# Redesigning a minibinder against a metallo-beta-lactamase domain

The target is a bacterial metallo-beta-lactamase domain-containing protein.

Target sequence: MWQLPFENYTGELVFLQEGDFIEVGEDRLAVLLTPGHSPGSLSFYAEKEGFVIGGDVLFNGSVGRTDLPGGSFTTLFQSIQTKLFVLPDDTKVYSGHGPVTTIGFEKMNNPYVKLF

Starting minibinder: QELTKREIRYLFRFAKRQYRRVIRRMEPGSPPYRKLKELFERLLDVVRTSDDPAEIARALDEFFNFLFGYIREEKRRSGGDGDDDSFLDLLNAQ

This is the structural model for those sequences.
């Protein structure tokens, strides 16, 4: 099980796992384990607010790089298919790289991971 | 998690498409040309002969790791910005 430390609001390091929740401001985010860029890559899903922070996983028209040590494109592909593309299509995706996108748009258009 | 047959079919077609696009732009017989060809030929053999999804996944990852690393480095040499955390623009520039 891959775990990454996370500094909580008290400054203490904690390990996050699939299914944990964190609080960021007024938002409550579900932790999704989405390896591929690295073995411990995480995404954070705000179901109520309808967005996911994909970090180094899914971008508008692209995906996180997997050619560094510990990376795996086949693992990243499965993470996106099984953890992100199962979210509602109107879920916004924020990554800090490129424009905001949605799950639905990337399922139809992303050249790295669309199955259609 | 193990790759499904559908995922293997998709990933191999994607690998083949990228291989054909990149190999024809490389200097024939150069070290990167020989390595990419070697990795693709091994991938082809594994996909044809193996019943083990984990073996197929390893061959795919070896191929993609080299391919995307090569493309990123070539983009850097031609004055592009190949040092971000994404593959953004690798496919769009080709």
């Amino acid at each position: 099980m891959w775990q990454l430390p996370f500094e909580n609001y008290t400054g203490e390091l904690v390990f996050l796992q699939e299914g944990d929740f964190i609080e960021v401001g007024e938002d409550r985010l579900a932790v999704l384990l989405t390896p591929g860029h690295s073995p411990g890559s995480l995404s954070f899903y705000a179901e109520k607010e309808g967005f996911v922070i994909g970090g180094d996983v899914l971008f508008n028209g692209s995906v996180g790089r997997t050619d560094l040590p510990g990376g795996s494109f086949t693992t990243l592909f499965q993470s996106i298919q099984t953890k992100l593309f199962v979210l509602p299509d109107d879920t916004k995706v924020y990554s800090g790289h490129g424009p905001v996108t949605t799950i639905g748009f990337e399922k139809m258009n992303n050249p790295y991971v669309k199955l259609f | 998690q193990e790759l499904t047959k559908r995922e293997i079919r998709y990933l191999f077609r994607f690998a083949k498409r990228q291989y054909r696009r990149v190999i024809r732009r490389m200097e024939p017989g150069s070290p990167p040309y020989r390595k990419l060809k070697e990795l693709f030929e091994r991938l082809l053999d594994v996909v044809r002969t193996s019943d083990d999804p984990a073996e197929i996944a390893r061959a795919l990852d070896e191929f993609f790791n080299f391919l995307f690393g090569y493309i990123r480095e070539e983009k850097r040499r031609s004055g592009g910005d190949g040092d971000d955390d994404s593959f953004l623009d690798l496919l769009n520039a080709q």

Every structure and every change in binding described here comes from computation rather than measurement.

## D61E/D84A

The binder's D61, in helix 3, hydrogen-bonds to the target's S72 and T74 and to the backbone of F73 and T74. Its loop residue D84 only grazes target R65 and H97. Under D61E/D84A, the interface is predicted to become far weaker than in the starting design, and no reliable binding arrangement emerges. Glutamate may be too long for aspartate's hydrogen bonds, though D84A could also contribute.

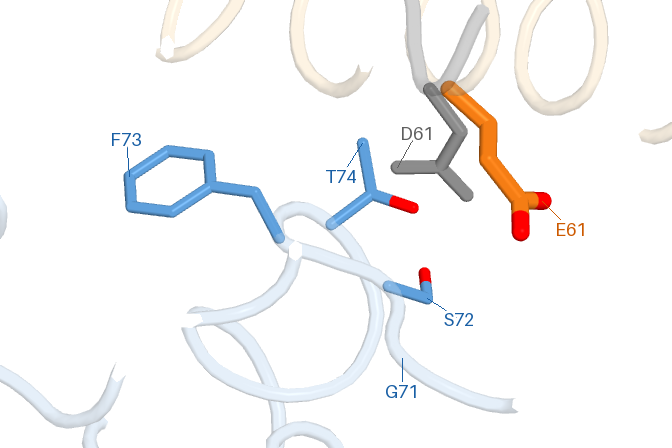
D61E beside target G71, S72, F73 and T74, with the old side chain gray, the new one orange and target residues blue. The close-ups each come from a single predicted structure, whose polar contacts are dashed; the text counts only contacts that most of the models share.

## F14L/S86T

Binder F14, in helix 1, rests against target F73 and Y112, while S86 in helix 4 touches target F59. The prediction for F14L/S86T is essentially no change in binding. L14 keeps only F73, T86 makes no lasting contact, and the binder shifts, bringing its R6 and E7 to target F116. Gains and losses may cancel. The starting design stays in place.

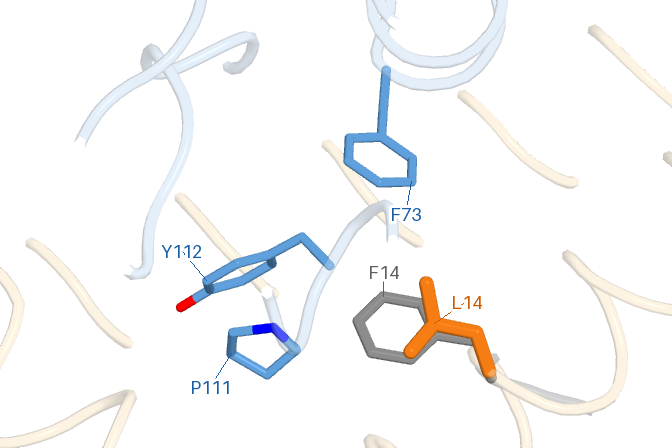
F14L with target F73, P111 and Y112.

## F64W/D84L

Binder F64, in helix 3, lies against target F73, and D84 sits at the fringe of the interface. F64W/D84L likely disfavors complex formation. W64 still meets F73 and L84 has no regular partner, but binder L11 and L60 lose target T74, and D61 loses its bond to the F73 backbone. The larger ring may push its neighbors away, although it is not tested alone.

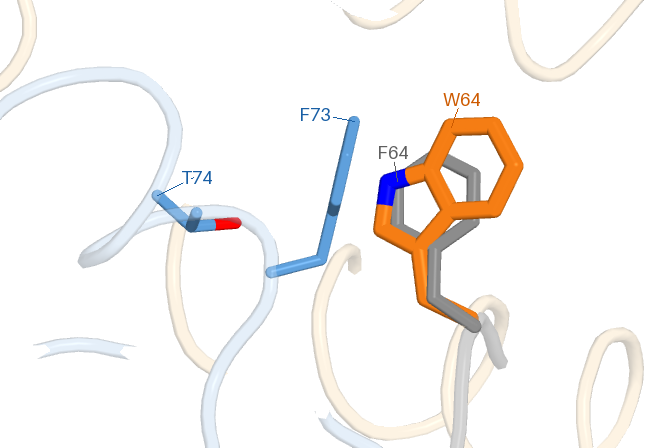
F64W with target F73 and T74.

## D61Y/R72I

Binder D61 bonds to the target's S72–T74 stretch, while R72, also in helix 3, touches the like-charged target R65. Under D61Y/R72I, the modelled interface becomes weaker. The binder docks differently, with Y61 against target F44, I53 and G55 and bonded to the L42 backbone, and I72 out of contact. Any relief from charge repulsion apparently fails to make up for losing the aspartate.

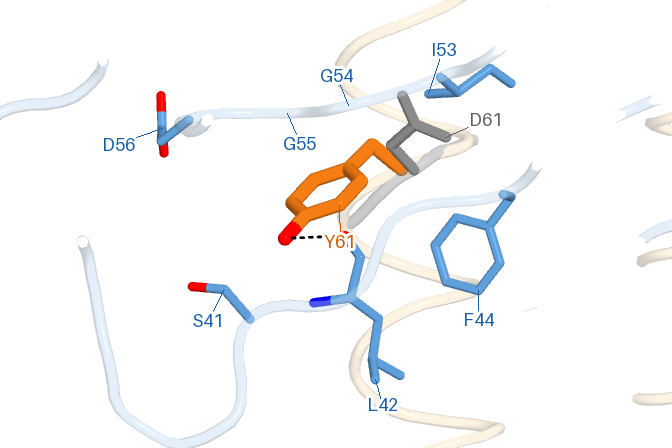
D61Y with target S41, L42, F44 and I53–D56, the old binder overlaid on the new pose.

## L11Y

The binder's L11, in helix 1, nestles among target F73, T74 and F77. L11Y is predicted to be a far worse binder, with no dependable placement on the target. This largely nonpolar site probably lacks room for a ring and its hydroxyl.

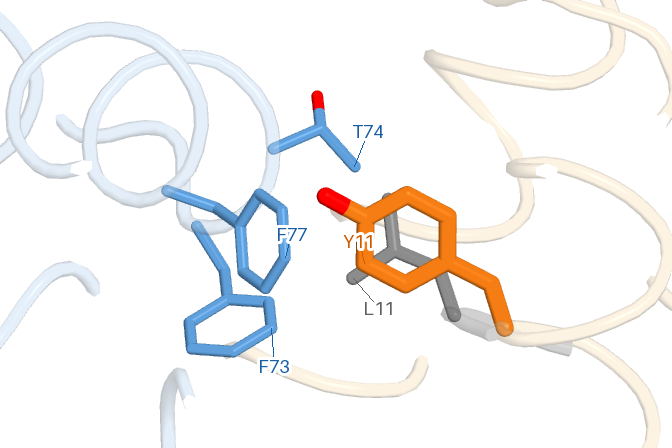
L11Y with target F73, T74 and F77.

## L3S

L3, in the binder's N-terminal loop, leans on target T74 and Q78. L3S likely disfavors complex formation strongly, and the model finds no convincing complex. Serine is presumably too small and polar to cover the surface that leucine does.

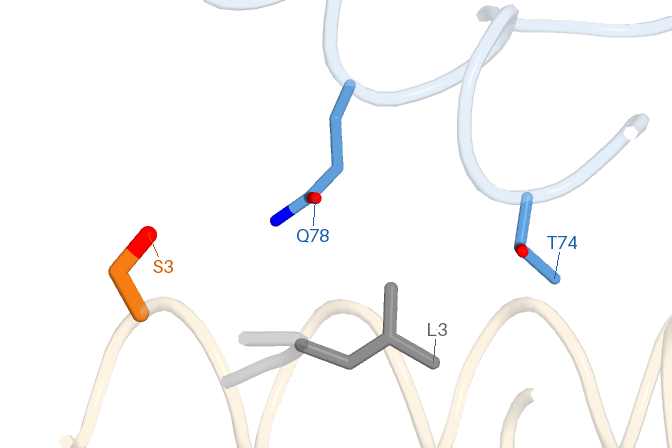
L3S with target T74 and Q78, the mutant overlaid on the earlier design's pose.

## E2T

Next door, binder E2 hydrogen-bonds to target Q78 through its backbone. Under E2T, the interface is expected to become neither stronger nor weaker. T2 makes the same bond, which suggests the side chain matters little. The substitution is not kept.

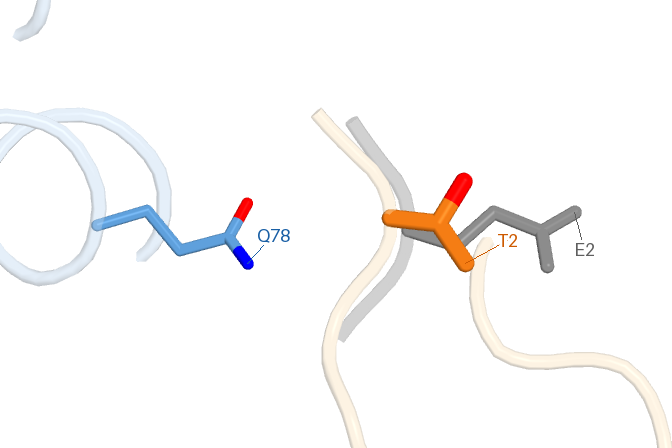
E2T with target Q78.

## A57F/L91I

Binder A57, in helix 3, just brushes target T74, and L91 in helix 4 contacts target P111 and Y112. A57F/L91I gives a far worse predicted binder, whose position is uncertain. Phenylalanine may crowd T74, or beta-branched isoleucine may suit helix 4 poorly; this mutant cannot separate the two.

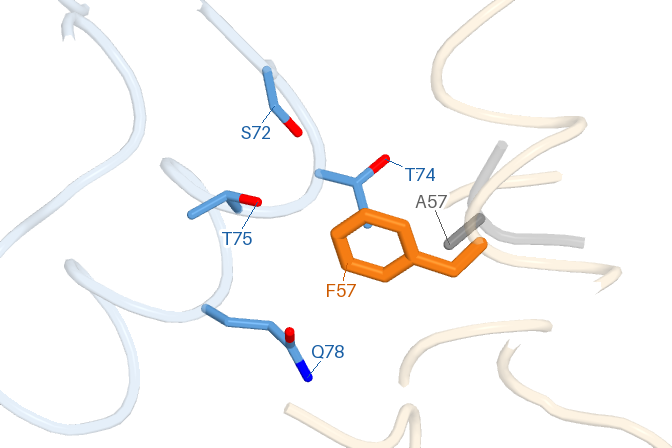
A57F with target S72, T74, T75 and Q78.

## L11W

This mutant returns to binder L11 and its seat among target F73, T74 and F77. L11W likely disfavors complex formation by a wide margin, again leaving no trustworthy pose. Together with tyrosine, it suggests that large aromatics do not fit here.

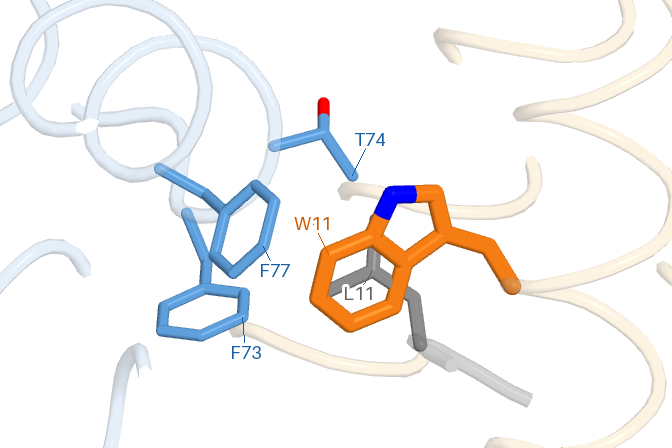
L11W with target F73, T74 and F77.

## Q1Y

The binder's first residue, Q1, touches target Q78. Under Q1Y, the computed interface becomes weaker. Y1 still reaches Q78, but binder E7 no longer lies against that residue, so the ring may disturb the local fit.

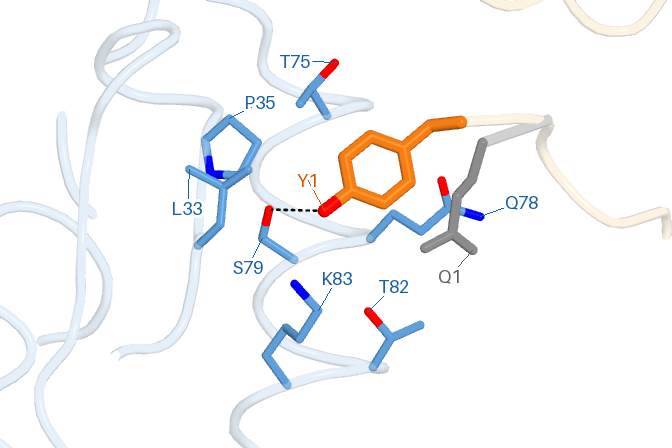
Q1Y with target residues including T75, Q78, S79 and T82.

## F87L

Binder F87, in helix 4, contacts target V63, R65 and Y112, and its backbone hydrogen-bonds to V63 and Y112. F87L brings no real change in predicted binding. Leucine preserves these contacts and adds a backbone bond to target S62, so the aromatic ring seems dispensable. The starting design remains the best design so far.

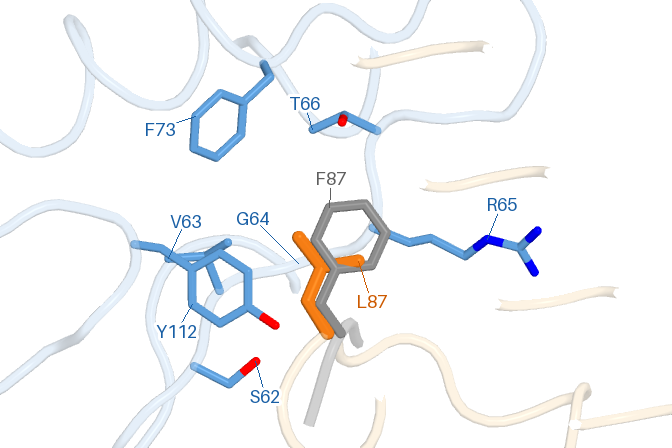
F87L with target S62–T66, F73 and Y112.

## Q1S/Y10Q

Binder Q1 rests on target Q78. Y10, in helix 1, touches target F77 and L115 and hydrogen-bonds to the backbone of Y112 and K114. Q1S/Y10Q likely favors complex formation, and it becomes the best design so far.

S1 bonds to Q78 through its backbone, while Q10 keeps L115 but gives up tyrosine's hydrogen bonds. Binder F87 and L88 also lose some contact. Smaller side chains may let helix 1 settle better, but the contacts do not clearly explain the gain, and neither substitution can be credited alone.

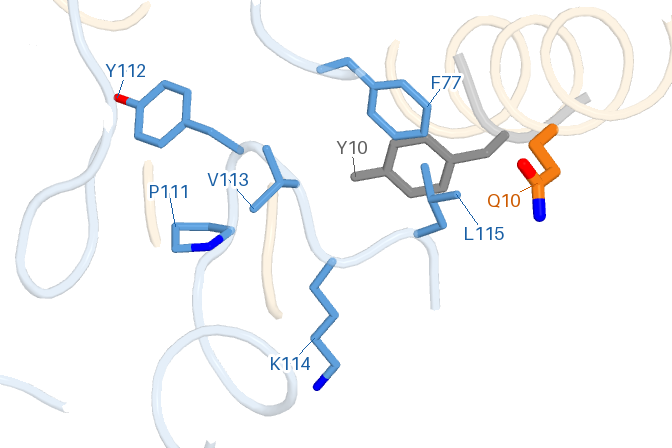
Y10Q with target F77 and P111–L115.

## F14L

In the Q1S/Y10Q design, binder F14 sits against target L115. Under F14L, the interface is predicted to become stronger, and this substitution is carried forward too. L14 contacts target F73, and binder Q18 gains a hydrogen bond to the target's P111 backbone. Leucine may allow helix 1 a closer fit. The earlier F14L mutant also carried S86T and lacked Q1S/Y10Q, so the benefit seems to depend on context.

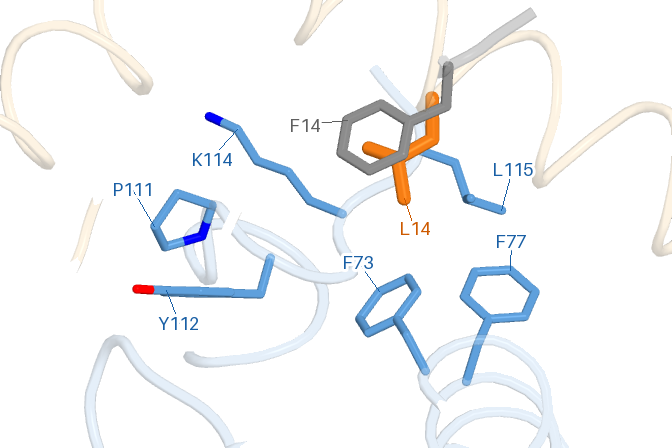
F14L with target F73, F77, P111, Y112, K114 and L115.

## L14R/F68V

Binder L14 now touches target F73, and F68 in helix 3 touches both F73 and Y112. The model makes L14R/F68V a far worse binder than the best design so far. R14 leaves F73 for Y112, bonding to the target backbone there and at K114, while V68 keeps its partners. The binder shifts, its Q10 losing target L115 and its R17 losing K114. Reduced hydrophobic cover over F73, from either substitution, is a plausible cause.

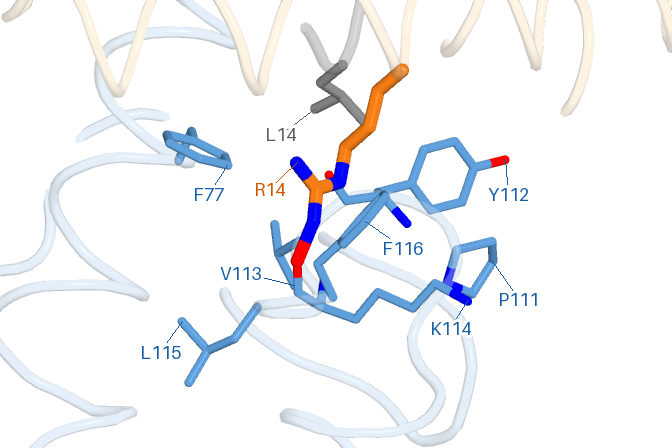
L14R with target F77 and P111–F116.

## L3Y

Binder L3 still lies against target T74 and Q78. L3Y likely disfavors complex formation substantially. Y3 keeps both partners and adds hydrogen bonds to target T74 and T75, but binder S1 and E7 lose contacts with Q78. Since serine also fares badly, this position appears to need a medium-sized nonpolar side chain.

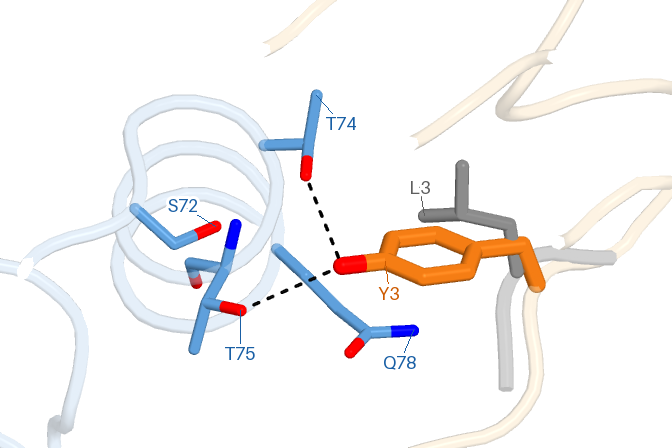
L3Y with target S72, T74, T75 and Q78.

## R48K/K75A

Neither binder R48, in helix 2, nor K75, in helix 3, touches the target consistently. Under R48K/K75A, the predicted interface is about as strong as before. The new residues make no regular contact either, which probably explains the result, and they are not kept.

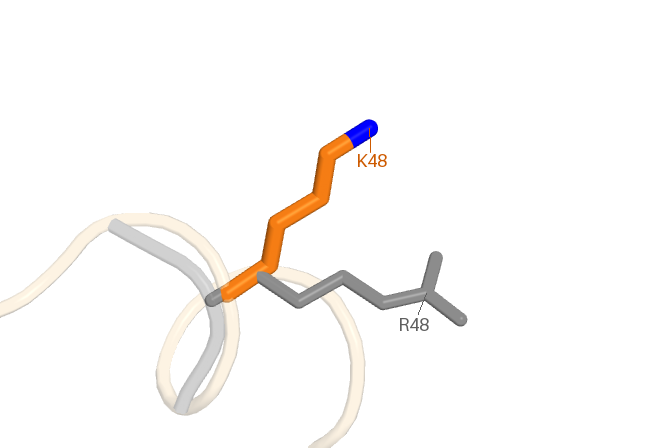
R48K, with no target residue near enough to draw.

## D83P

D83 sits in the binder loop before helix 4, with no lasting target contact. For D83P, no appreciable change in binding is expected. Proline also stays clear of the target, and the loop seems to tolerate its rigidity. D83 is retained.

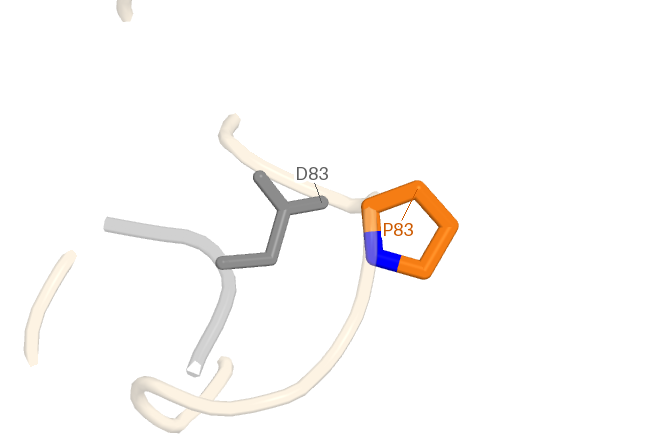
D83P, with the old binder overlaid on the new pose and no target residue near enough to draw.

## S1Q/Q10L

Binder S1 makes its backbone bond to target Q78, and Q10 in this design touches target F77 and L115. S1Q/Q10L likely disfavors complex formation heavily. Q1 hardly reaches Q78, and L10 keeps only L115. Binder R72 also loses its bond to the target's V63 backbone and sits near the like-charged R65. Either substitution could be responsible, but the pair suggests that a nonpolar residue near L115 is not enough.

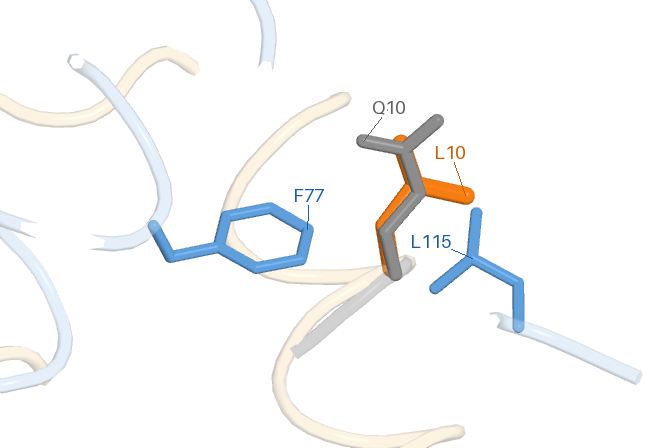
Q10L with target F77 and L115.

## R72M/N92L

Binder R72 bonds to the target's V63 backbone and touches R65, while N92 in helix 4 meets target P111. Under R72M/N92L, the modelled interface becomes neither stronger nor weaker. M72 lies against V63, R65 and Y112, L92 adds Y112, and binder N65 gains contacts with target T66 and F73. These may simply offset the lost arginine bond. Neither substitution is kept.

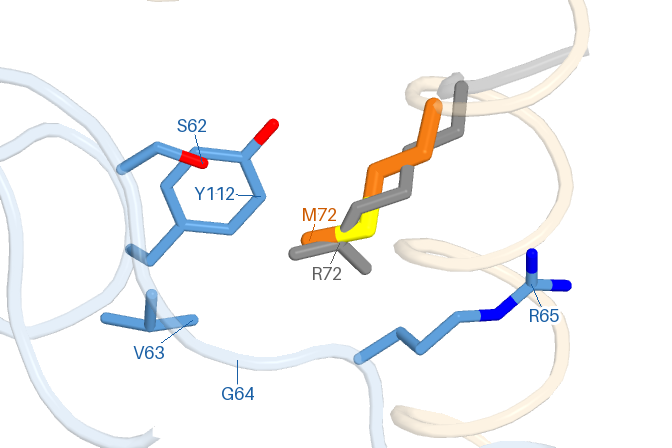
R72M with target S62–R65 and Y112.

## The final design

The best design overall is Q1S/Y10Q/F14L. It is predicted to bind far better than the starting design, and its interface is modelled with confidence.

Final sequence: SELTKREIRQLFRLAKRQYRRVIRRMEPGSPPYRKLKELFERLLDVVRTSDDPAEIARALDEFFNFLFGYIREEKRRSGGDGDDDSFLDLLNAQ

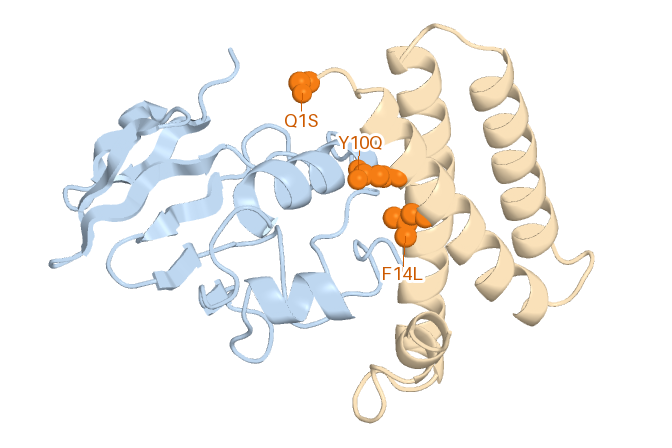
The final complex, with the target pale blue, the binder pale orange and the side chains that differ from the start as orange spheres.

## What this target wants

The predictions favor a snug hydrophobic surface over target F73, T74 and F77, supplied by binder L3, L11, L14, L60, F64 and F68. Leucine is preferred at 3 and 11, and at 14 once S1 and Q10 are present. Aspartate looks best at 61, where it bonds to target S72–T74, although both alternatives come paired with other substitutions.

Around this core, the predictions favor polar side chains. Small S1 and neutral Q10 do well together, with S1 and E7 bonding to target Q78. Binder R17, Q18 and R72 bond to the target backbone, and N65 to target T66. Positions 2, 48, 72, 75, 83, 87 and 92 tolerate the substitutions tried without a predicted gain.

The main thing to avoid is extra bulk: aromatics at 1, 3 and 11 all lower predicted binding, and larger residues at 57 and 64 are suspect. So is stripping hydrophobic cover, as in L3S or L14R/F68V. In these models, a new hydrogen bond is worth little if the neighboring residues lose their fit.